Client: The target is phosphoribosylpyrophosphate synthetase from Pricia antarctica: MEDEYAKHELEFIKEYKEKGFTDNFRIVKGKLISSETSQEFEPTDLMIMGENRFEGMSNPSDLSILYAIKAPDGLKGTLLMAYGPNADISQHEFIEQIPEADQADRVDEPL

The starting nanobody, numbered sequentially like the target, is: DVQLVESGGGLVQPGGSLRLSCAASESSISGYRIAWYRQGPGEQRELVAVIEPVGAAVYADSVKGRFTISRDNAKNMVYLLMSNLRPEDTAVYYCNRRANNPWGQGTQVTVSS

Here is the predicted structure of the unmutated complex.
């Protein structure tokens, strides 16, 4: 189950790394935090450059979304969000506030 | 971008139910995440529920178990079914693709005896 999920996740992460999105982001207490620099960002500092959805083999409610995010000063990375039974709407609330890049500037597949 | 129109609000007694509708006026919503927000009197707008293109959803703790977000891509519609309504659910309800997109007029839900 998680091995198949991790394989899809790893493939998307690899593709984004090839495009320069190498940082690992996480959301803690309403801030996006860079794992590489420990810098904290507000949603309005950020831009969503892509997103990919994938689901677990046994249950669509195990949906995950991988975001490619551009932060100030050239910092680019990915953020993984989950929709499972323990999904936290406050993390989704943070994501909803981040501007999306125009279609021509995105680095993901068109939906 | 995509303009969304909210409808279905009204006056309802505590414990009652309403179904809100979110209709796209110009473009398909089938590939977009859609969210419902609400803004009570004197309050900031808050996220209530989010639905992904494939139907996965997340809810605010205050509405879990009472509200259900759903979508019908063929009809270009998103719905919010609100059950067991409480006075604190009184608000103008909005649907949107993203919080930074233009907001519609919303639809008023009033829960009062």
């Amino acid at each position: 189950m998680e091995d198949e999920y991790a394989k899809h996740e790893l493939e998307f992460i690899k593709e984004y790394k090839e495009k320069g999105f190498t940082d690992n982001f996480r959301i803690v207490k309403g801030k996006l935090i860079s794992s590489e620099t420990s810098q904290e960002f507000e949603p309005t500092d950020l831009m969503i450059m892509g997103e990919n959805r994938f689901e677990g083999m046994s249950n669509p409610s195990d949906l995950s979304i991988l975001y490619a995010i551009k932060a100030p000063d050239g910092l680019k990375g990915t953020l993984l969000m989950a929709y499972g039974p323990n999904a936290d709407i406050s993390q989704h609330e943070f994501i909803e506030q981040i501007p999306e890049a125009d279609q021509a500037d995105r680095v993901d597949e068109p939906l | 971008d995509v303009q969304l129109v909210e409808s279905g609000g009204g006056l309802v007694q505590p414990g009652g139910s309403l179904r809100l509708s979110c209709a796209a006026s110009e473009s398909s919503i089938s590939g977009y995440r859609i969210a419902w927000y609400r803004q009570g009197p004197g309050e900031q707008r808050e996220l209530v529920a989010v639905i992904e293109p494939v139907g996965a959803a997340v809810y605010a703790d205050s509405v879990k178990g009472r509200f259900t977000i759903s979508r019908d891509n063929a009809k270009n519609m998103v719905y919010l079914l609100m059950s067991n309504l409480r006075p604190e659910d009184t608000a103008v309800y909005y649907c949107n693709r993203r919080a930074n997109n233009p907001w519609g007029q919303g639809t008023q839900v009033t829960v009062s005896s």

Consultant: Every structure and binding outcome here is computed rather than measured.

Client: The first candidate combines R33→S and E52→Y. The binder's R33, in CDR1, salt-bridges target E96 and hydrogen-bonds to Y67, close to the like-charged R53. Its E52, in CDR2, pairs with R53, hydrogen-bonds to Y83 and rests against L63. Would this be a step backward?

Consultant: Yes, predicted binding worsens greatly, and no reliable bound arrangement emerges. Removing two salt bridges at once is a plausible cause, though neither mutation can be blamed individually.

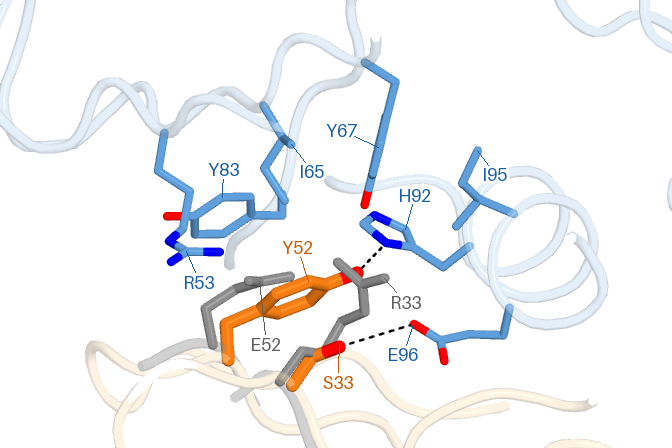
R33→S and E52→Y near target R53, Y67, Y83 and E96, with old side chains gray, new ones orange and target residues blue. Throughout, dashed lines are the polar contacts of just the one model drawn; the text goes by what most predictions agree on, which may be fewer bonds.

Client: Do E52→D and A57→T strengthen or weaken the complex? E52 has those same contacts, while A57 only grazes target Y83.

Consultant: They strengthen it in the prediction, giving the best design so far. D52 keeps the salt bridge to target R53, and T57 forms a backbone hydrogen bond with G84. The binder's K64 also reaches the backbone of target P85, and R33 no longer sits close to R53. Added hydrogen bonds and less repulsion could explain the gain, which belongs to the pair.

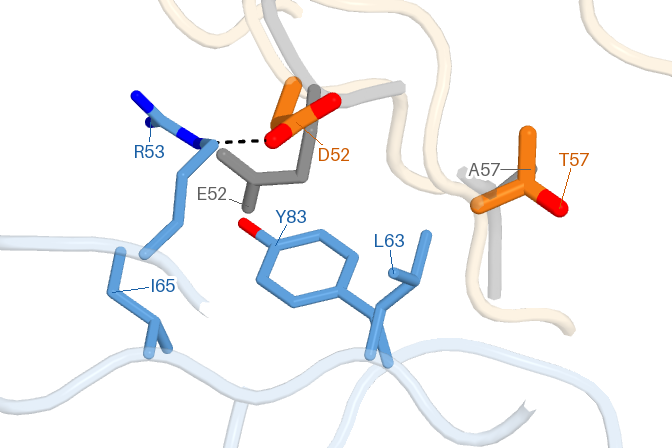
E52→D and A57→T beside target R53, L63, I65 and Y83.

Client: On that design, what is the expected affinity change for D52→W with A99→L? D52 contacts target R53 and Y83, and A99, in CDR3, lies against E96, bonding backbone to backbone.

Consultant: A large decrease, with no dependable model of the complex. Tryptophan gives up the charge pairing and needs far more room, although the leucine may contribute too.

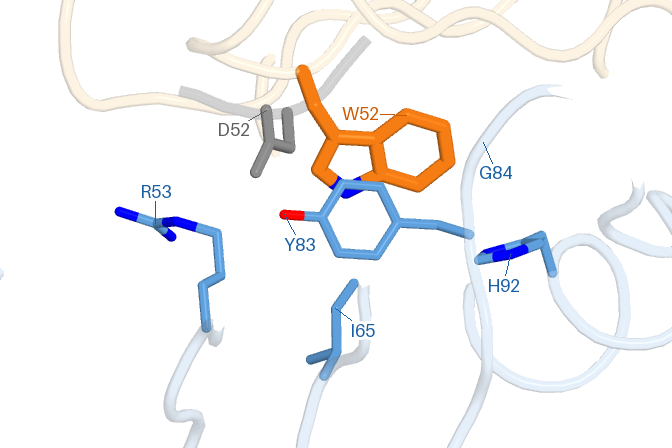
D52→W among target R53, I65, Y83, G84 and H92.

Client: The binder's P53 lies against target R53. Would P53→F be a step backward?

Consultant: Yes, modelled binding worsens. Phenylalanine still lies against R53, so the contacts don't explain it. Proline may help hold CDR2 in shape.

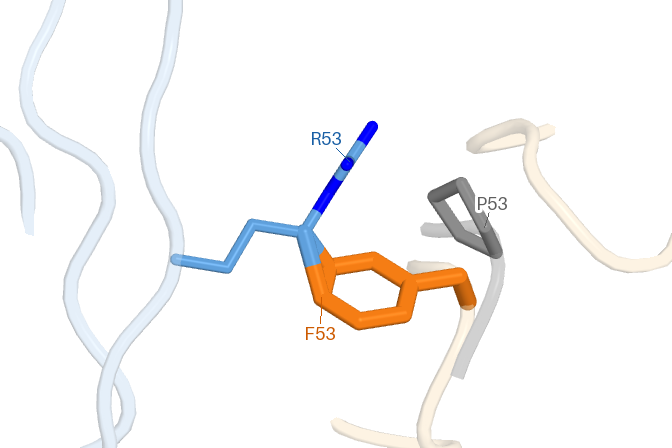
P53→F next to target R53.

Client: Does V58→W strengthen or weaken the complex? This CDR2 valine nestles among target Y83, A87, I89 and H92.

Consultant: It weakens it sharply in the prediction, leaving the binder without a convincing placement. That largely hydrophobic patch probably has too little space for an indole ring.

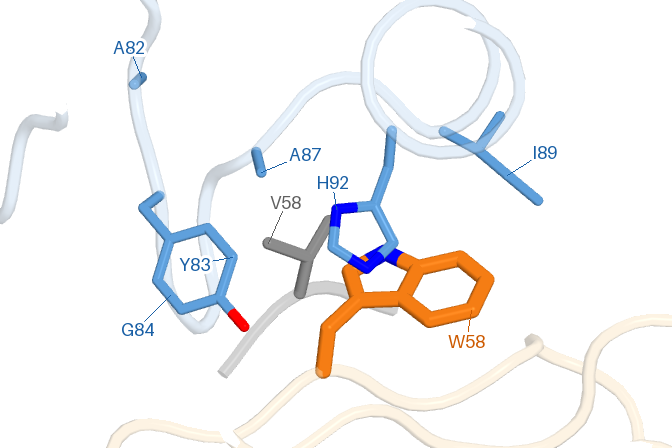
V58→W amid target Y83, G84, A87, I89 and H92.

Client: What is the expected affinity change for V50→T with D52→P? V50 just brushes target Y83 and E96, while D52 holds the salt bridge to R53.

Consultant: A large decrease, again without a trustworthy complex. Proline removes the charge and constrains the backbone. Every candidate lacking an acid at 52 has fared badly, but each carries a second mutation, so the evidence is only suggestive.

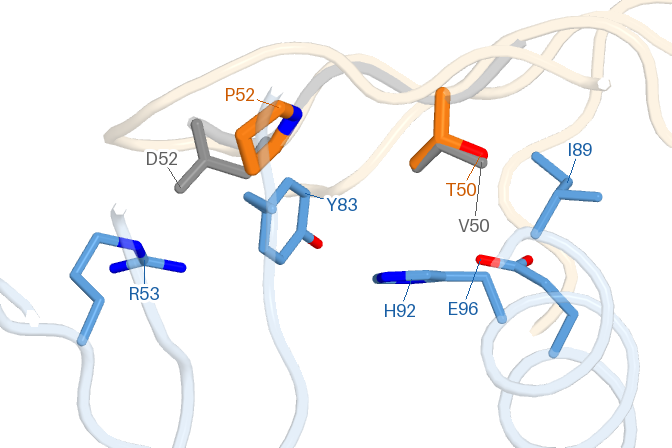
V50→T and D52→P laid onto the earlier design's pose, near target R53, Y83, H92 and E96.

Client: The binder's A56 sits against target L63 and Y83. Would A56→G be a step backward?

Consultant: No, a predicted step forward, and it joins the best design so far. Glycine hardly touches either residue, but its neighbors gain: D52 hydrogen-bonds to target Y83, V54 meets L63, and P53 reaches L111. Losing the methyl group seems to let the loop settle more closely.

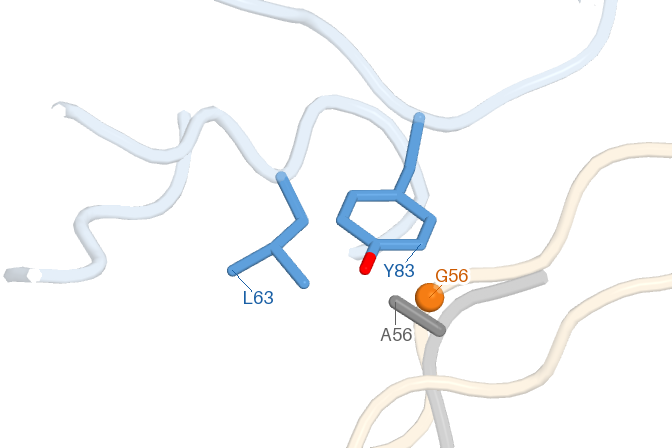
A56→G beside target L63 and Y83.

Client: Does V58→I strengthen or weaken that complex? The valine still contacts target Y83, A87, I89 and H92.

Consultant: It weakens it greatly in the model, and no credible binding position remains. Isoleucine adds just one carbon, which suggests a very close fit around the valine.

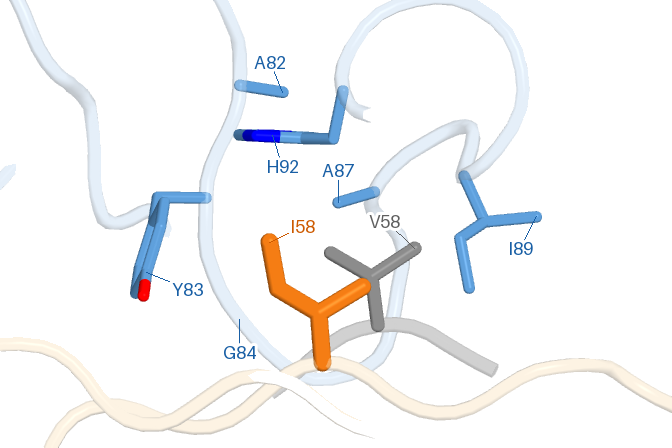
V58→I among target Y83, A87, I89 and H92.

Client: What is the expected affinity change for R98→N? This CDR3 arginine salt-bridges target E100, lies against E96 and hydrogen-bonds to the backbone of I95 and I98.

Consultant: None to speak of, so the arginine stays. N98 keeps only the contact with E96, while the binder's N100 gains a hydrogen bond to the backbone of target Q97. That may compensate, or the arginine's bonds may be worth less than they appear, as is common for exposed charges.

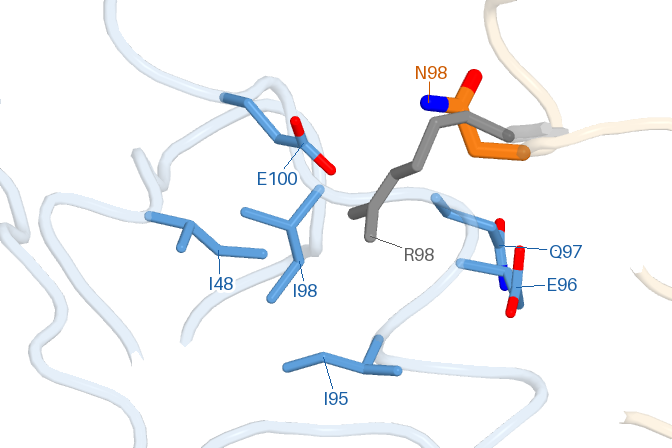
R98→N near target I95, E96, I98 and E100.

Client: Would V58→L with R98→W be a step backward? V58 occupies the patch around target Y83 and I89, and R98 has the contacts just described.

Consultant: Yes, predicted binding worsens severely, with no well-defined complex. Given the other results at 58, leucine is a likely cause, but a bulky tryptophan at 98 could also interfere.

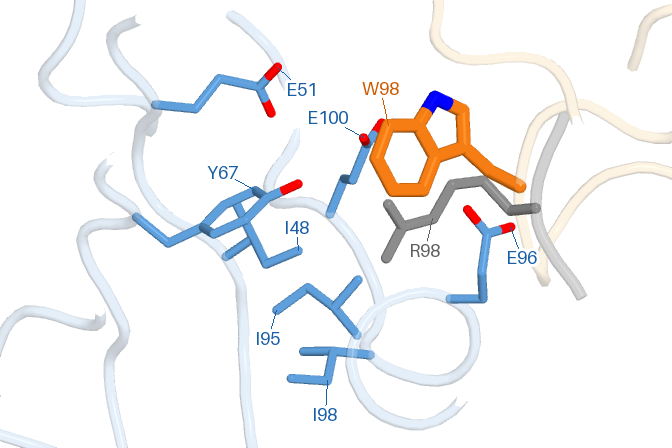
R98→W laid onto the earlier design's pose, near target I95, E96, I98 and E100.

Client: Does A99→D strengthen or weaken the complex? The alanine rests on target E96 and shares a backbone hydrogen bond with it.

Consultant: It weakens it, by the prediction. The backbone bond survives and D99 lies against target Q97, while the binder's P53 loses contact with L111. A negative charge is probably unwelcome near the acidic E96.

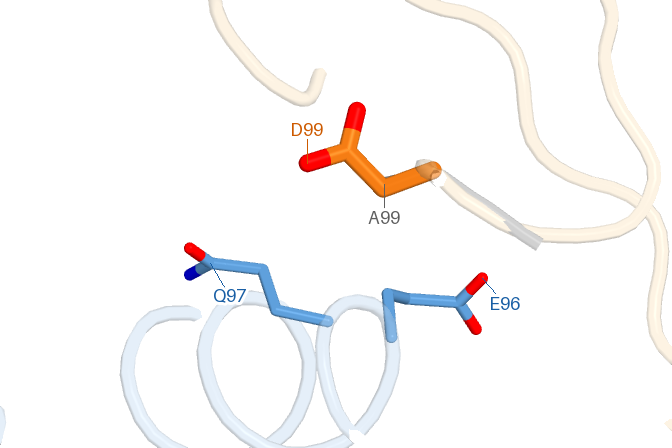
A99→D beside target E96 and Q97.

Client: What is the expected affinity change for G56→E? The glycine makes only faint contact with target L63 and Y83.

Consultant: A large decrease. Glutamate presses against both, and the binder's A60 gains contact with target I89. However, D52 loses its hydrogen bond to Y83 and its close packing with R53, and P53 leaves L111. With glycine ahead of both alanine and glutamate, a side chain here appears to keep the neighboring residues from their partners.

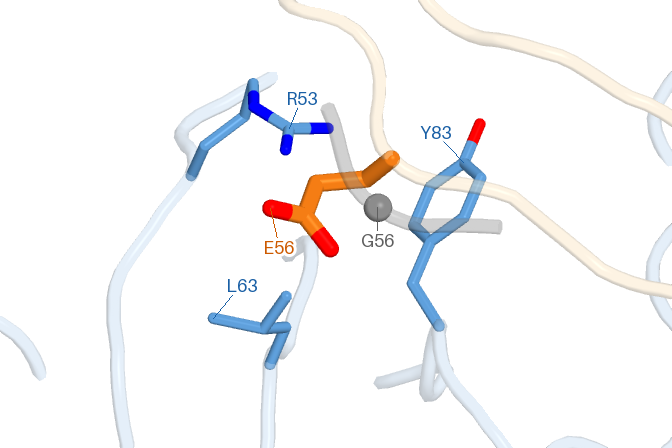
G56→E near target R53, L63 and Y83.

Client: The binder's N100 lightly touches target E96, I98 and P99. Would N100→Q be a step backward?

Consultant: No, a predicted step forward, so it is carried into the best design so far. Q100 hydrogen-bonds to the backbone of target Q97, perhaps because the longer side chain reaches it more easily. The gain comes even though R33 loses its bond to target Y67 and A99 packs less against E96.

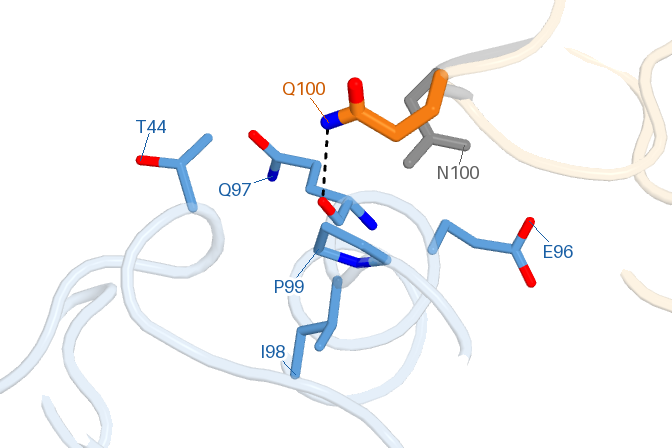
N100→Q near target E96, Q97, I98 and P99.

Client: Do G31→N and V58→I strengthen or weaken that complex? G31, in CDR1, skims target L111, and V58 now contacts A87, I89 and H92.

Consultant: They weaken it in the model, and neither is kept. N31 lies against L111, I58 adds Y83 to the valine's contacts, R33 regains its bond to Y67, and Q100 meets P99. Extra contacts need not mean a better fit. Isoleucine is the likelier cause, given its earlier result alone.

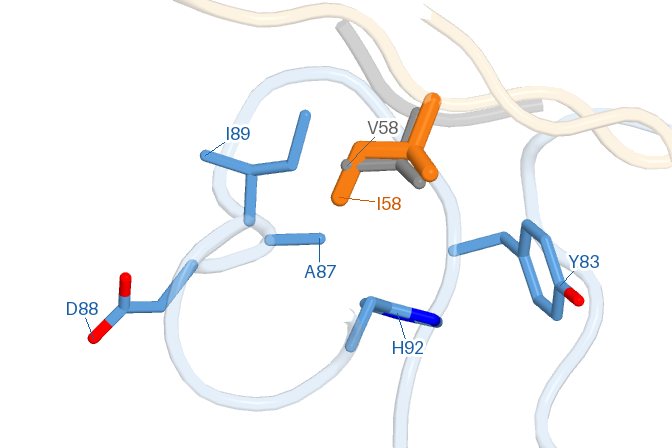
V58→I among target Y83, A87, I89 and H92.

Client: What is the expected affinity change for R33→P? The arginine now hydrogen-bonds to target Y83 and H92 and salt-bridges E96.

Consultant: A large decrease. Proline scarcely reaches target R53, Y83 or E96. Although the binder's V50 gains contact with Y83, D52 loses its hydrogen bond there, R97 its salt bridge to E100, and R98 its bond to the backbone of I95. R33 appears to anchor the wider interface, though proline may also distort the backbone.

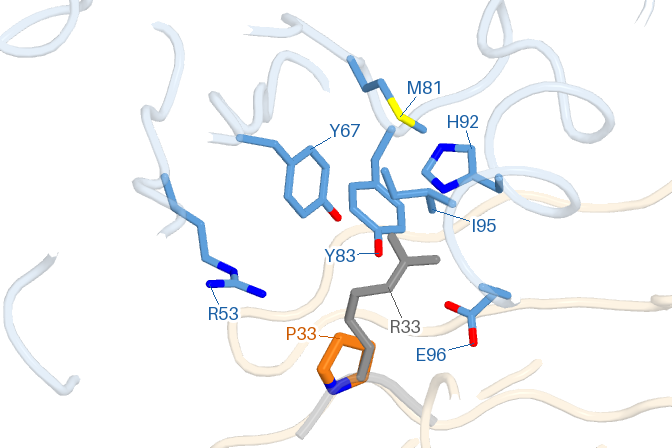
R33→P near target R53, Y83, H92 and E96.

Client: Would G31→N with Y59→F be a step backward? G31 skims target L111, and the binder's Y59 only brushes I89.

Consultant: No, a predicted step forward, and both are kept. N31 has no consistent target contact, and F59 touches I89 as lightly as tyrosine does, so the contacts don't explain the gain. It does show that N31 can be accommodated, which adds to the suspicion of isoleucine at 58.

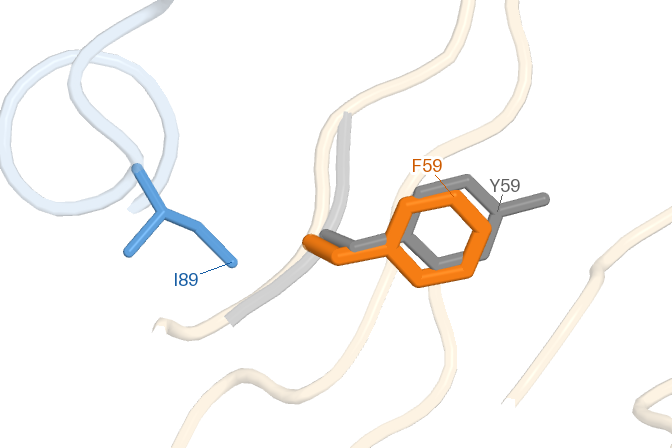
Y59→F beside target I89.

Client: Which design is best overall?

Consultant: That last candidate, carrying G31→N, E52→D, A56→G, A57→T, Y59→F and N100→Q. It has a confidently modelled interface and is predicted to bind far better than the start.

Its sequence is: DVQLVESGGGLVQPGGSLRLSCAASESSISNYRIAWYRQGPGEQRELVAVIDPVGGTVFADSVKGRFTISRDNAKNMVYLLMSNLRPEDTAVYYCNRRAQNPWGQGTQVTVSS

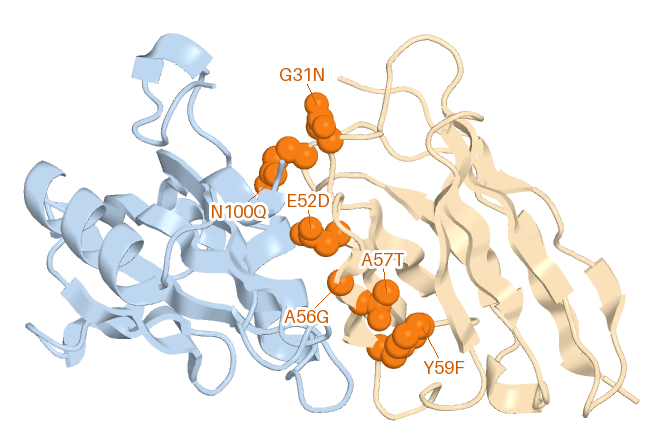
The whole final complex, with the target pale blue, the binder pale orange and side chains that differ from the start as orange spheres.

Client: What does this target want from a binder?

Consultant: The predictions favor two charged anchors around target Y83. Arginine at binder position 33 pairs with target E96 and hydrogen-bonds to Y83 and H92. An acid at 52, aspartate in the best design, pairs with target R53 and also bonds to Y83.

Around them, they favor a compact CDR2: proline at 53, glycine at 56, and valine at 58 against target A87, I89 and H92. The framework extends that surface, with L47 on target I89, H92 and E93, and A60 on I89. The binder's T57 and K64 bond to the backbone of the target's G84 and P85.

In CDR3, they favor a small, neutral alanine at 99, backbone-bonded to target E96, and glutamine at 100 reaching the backbone of Q97. The binder's R97 and R98 pair with target E100, although asparagine does about as well at 98.

They disfavor anything larger than valine at 58, a side chain at 56, phenylalanine at 53, aspartate at 99 and proline at 33. Giving up the acid at 52 also looks risky, though that evidence comes only from paired mutations.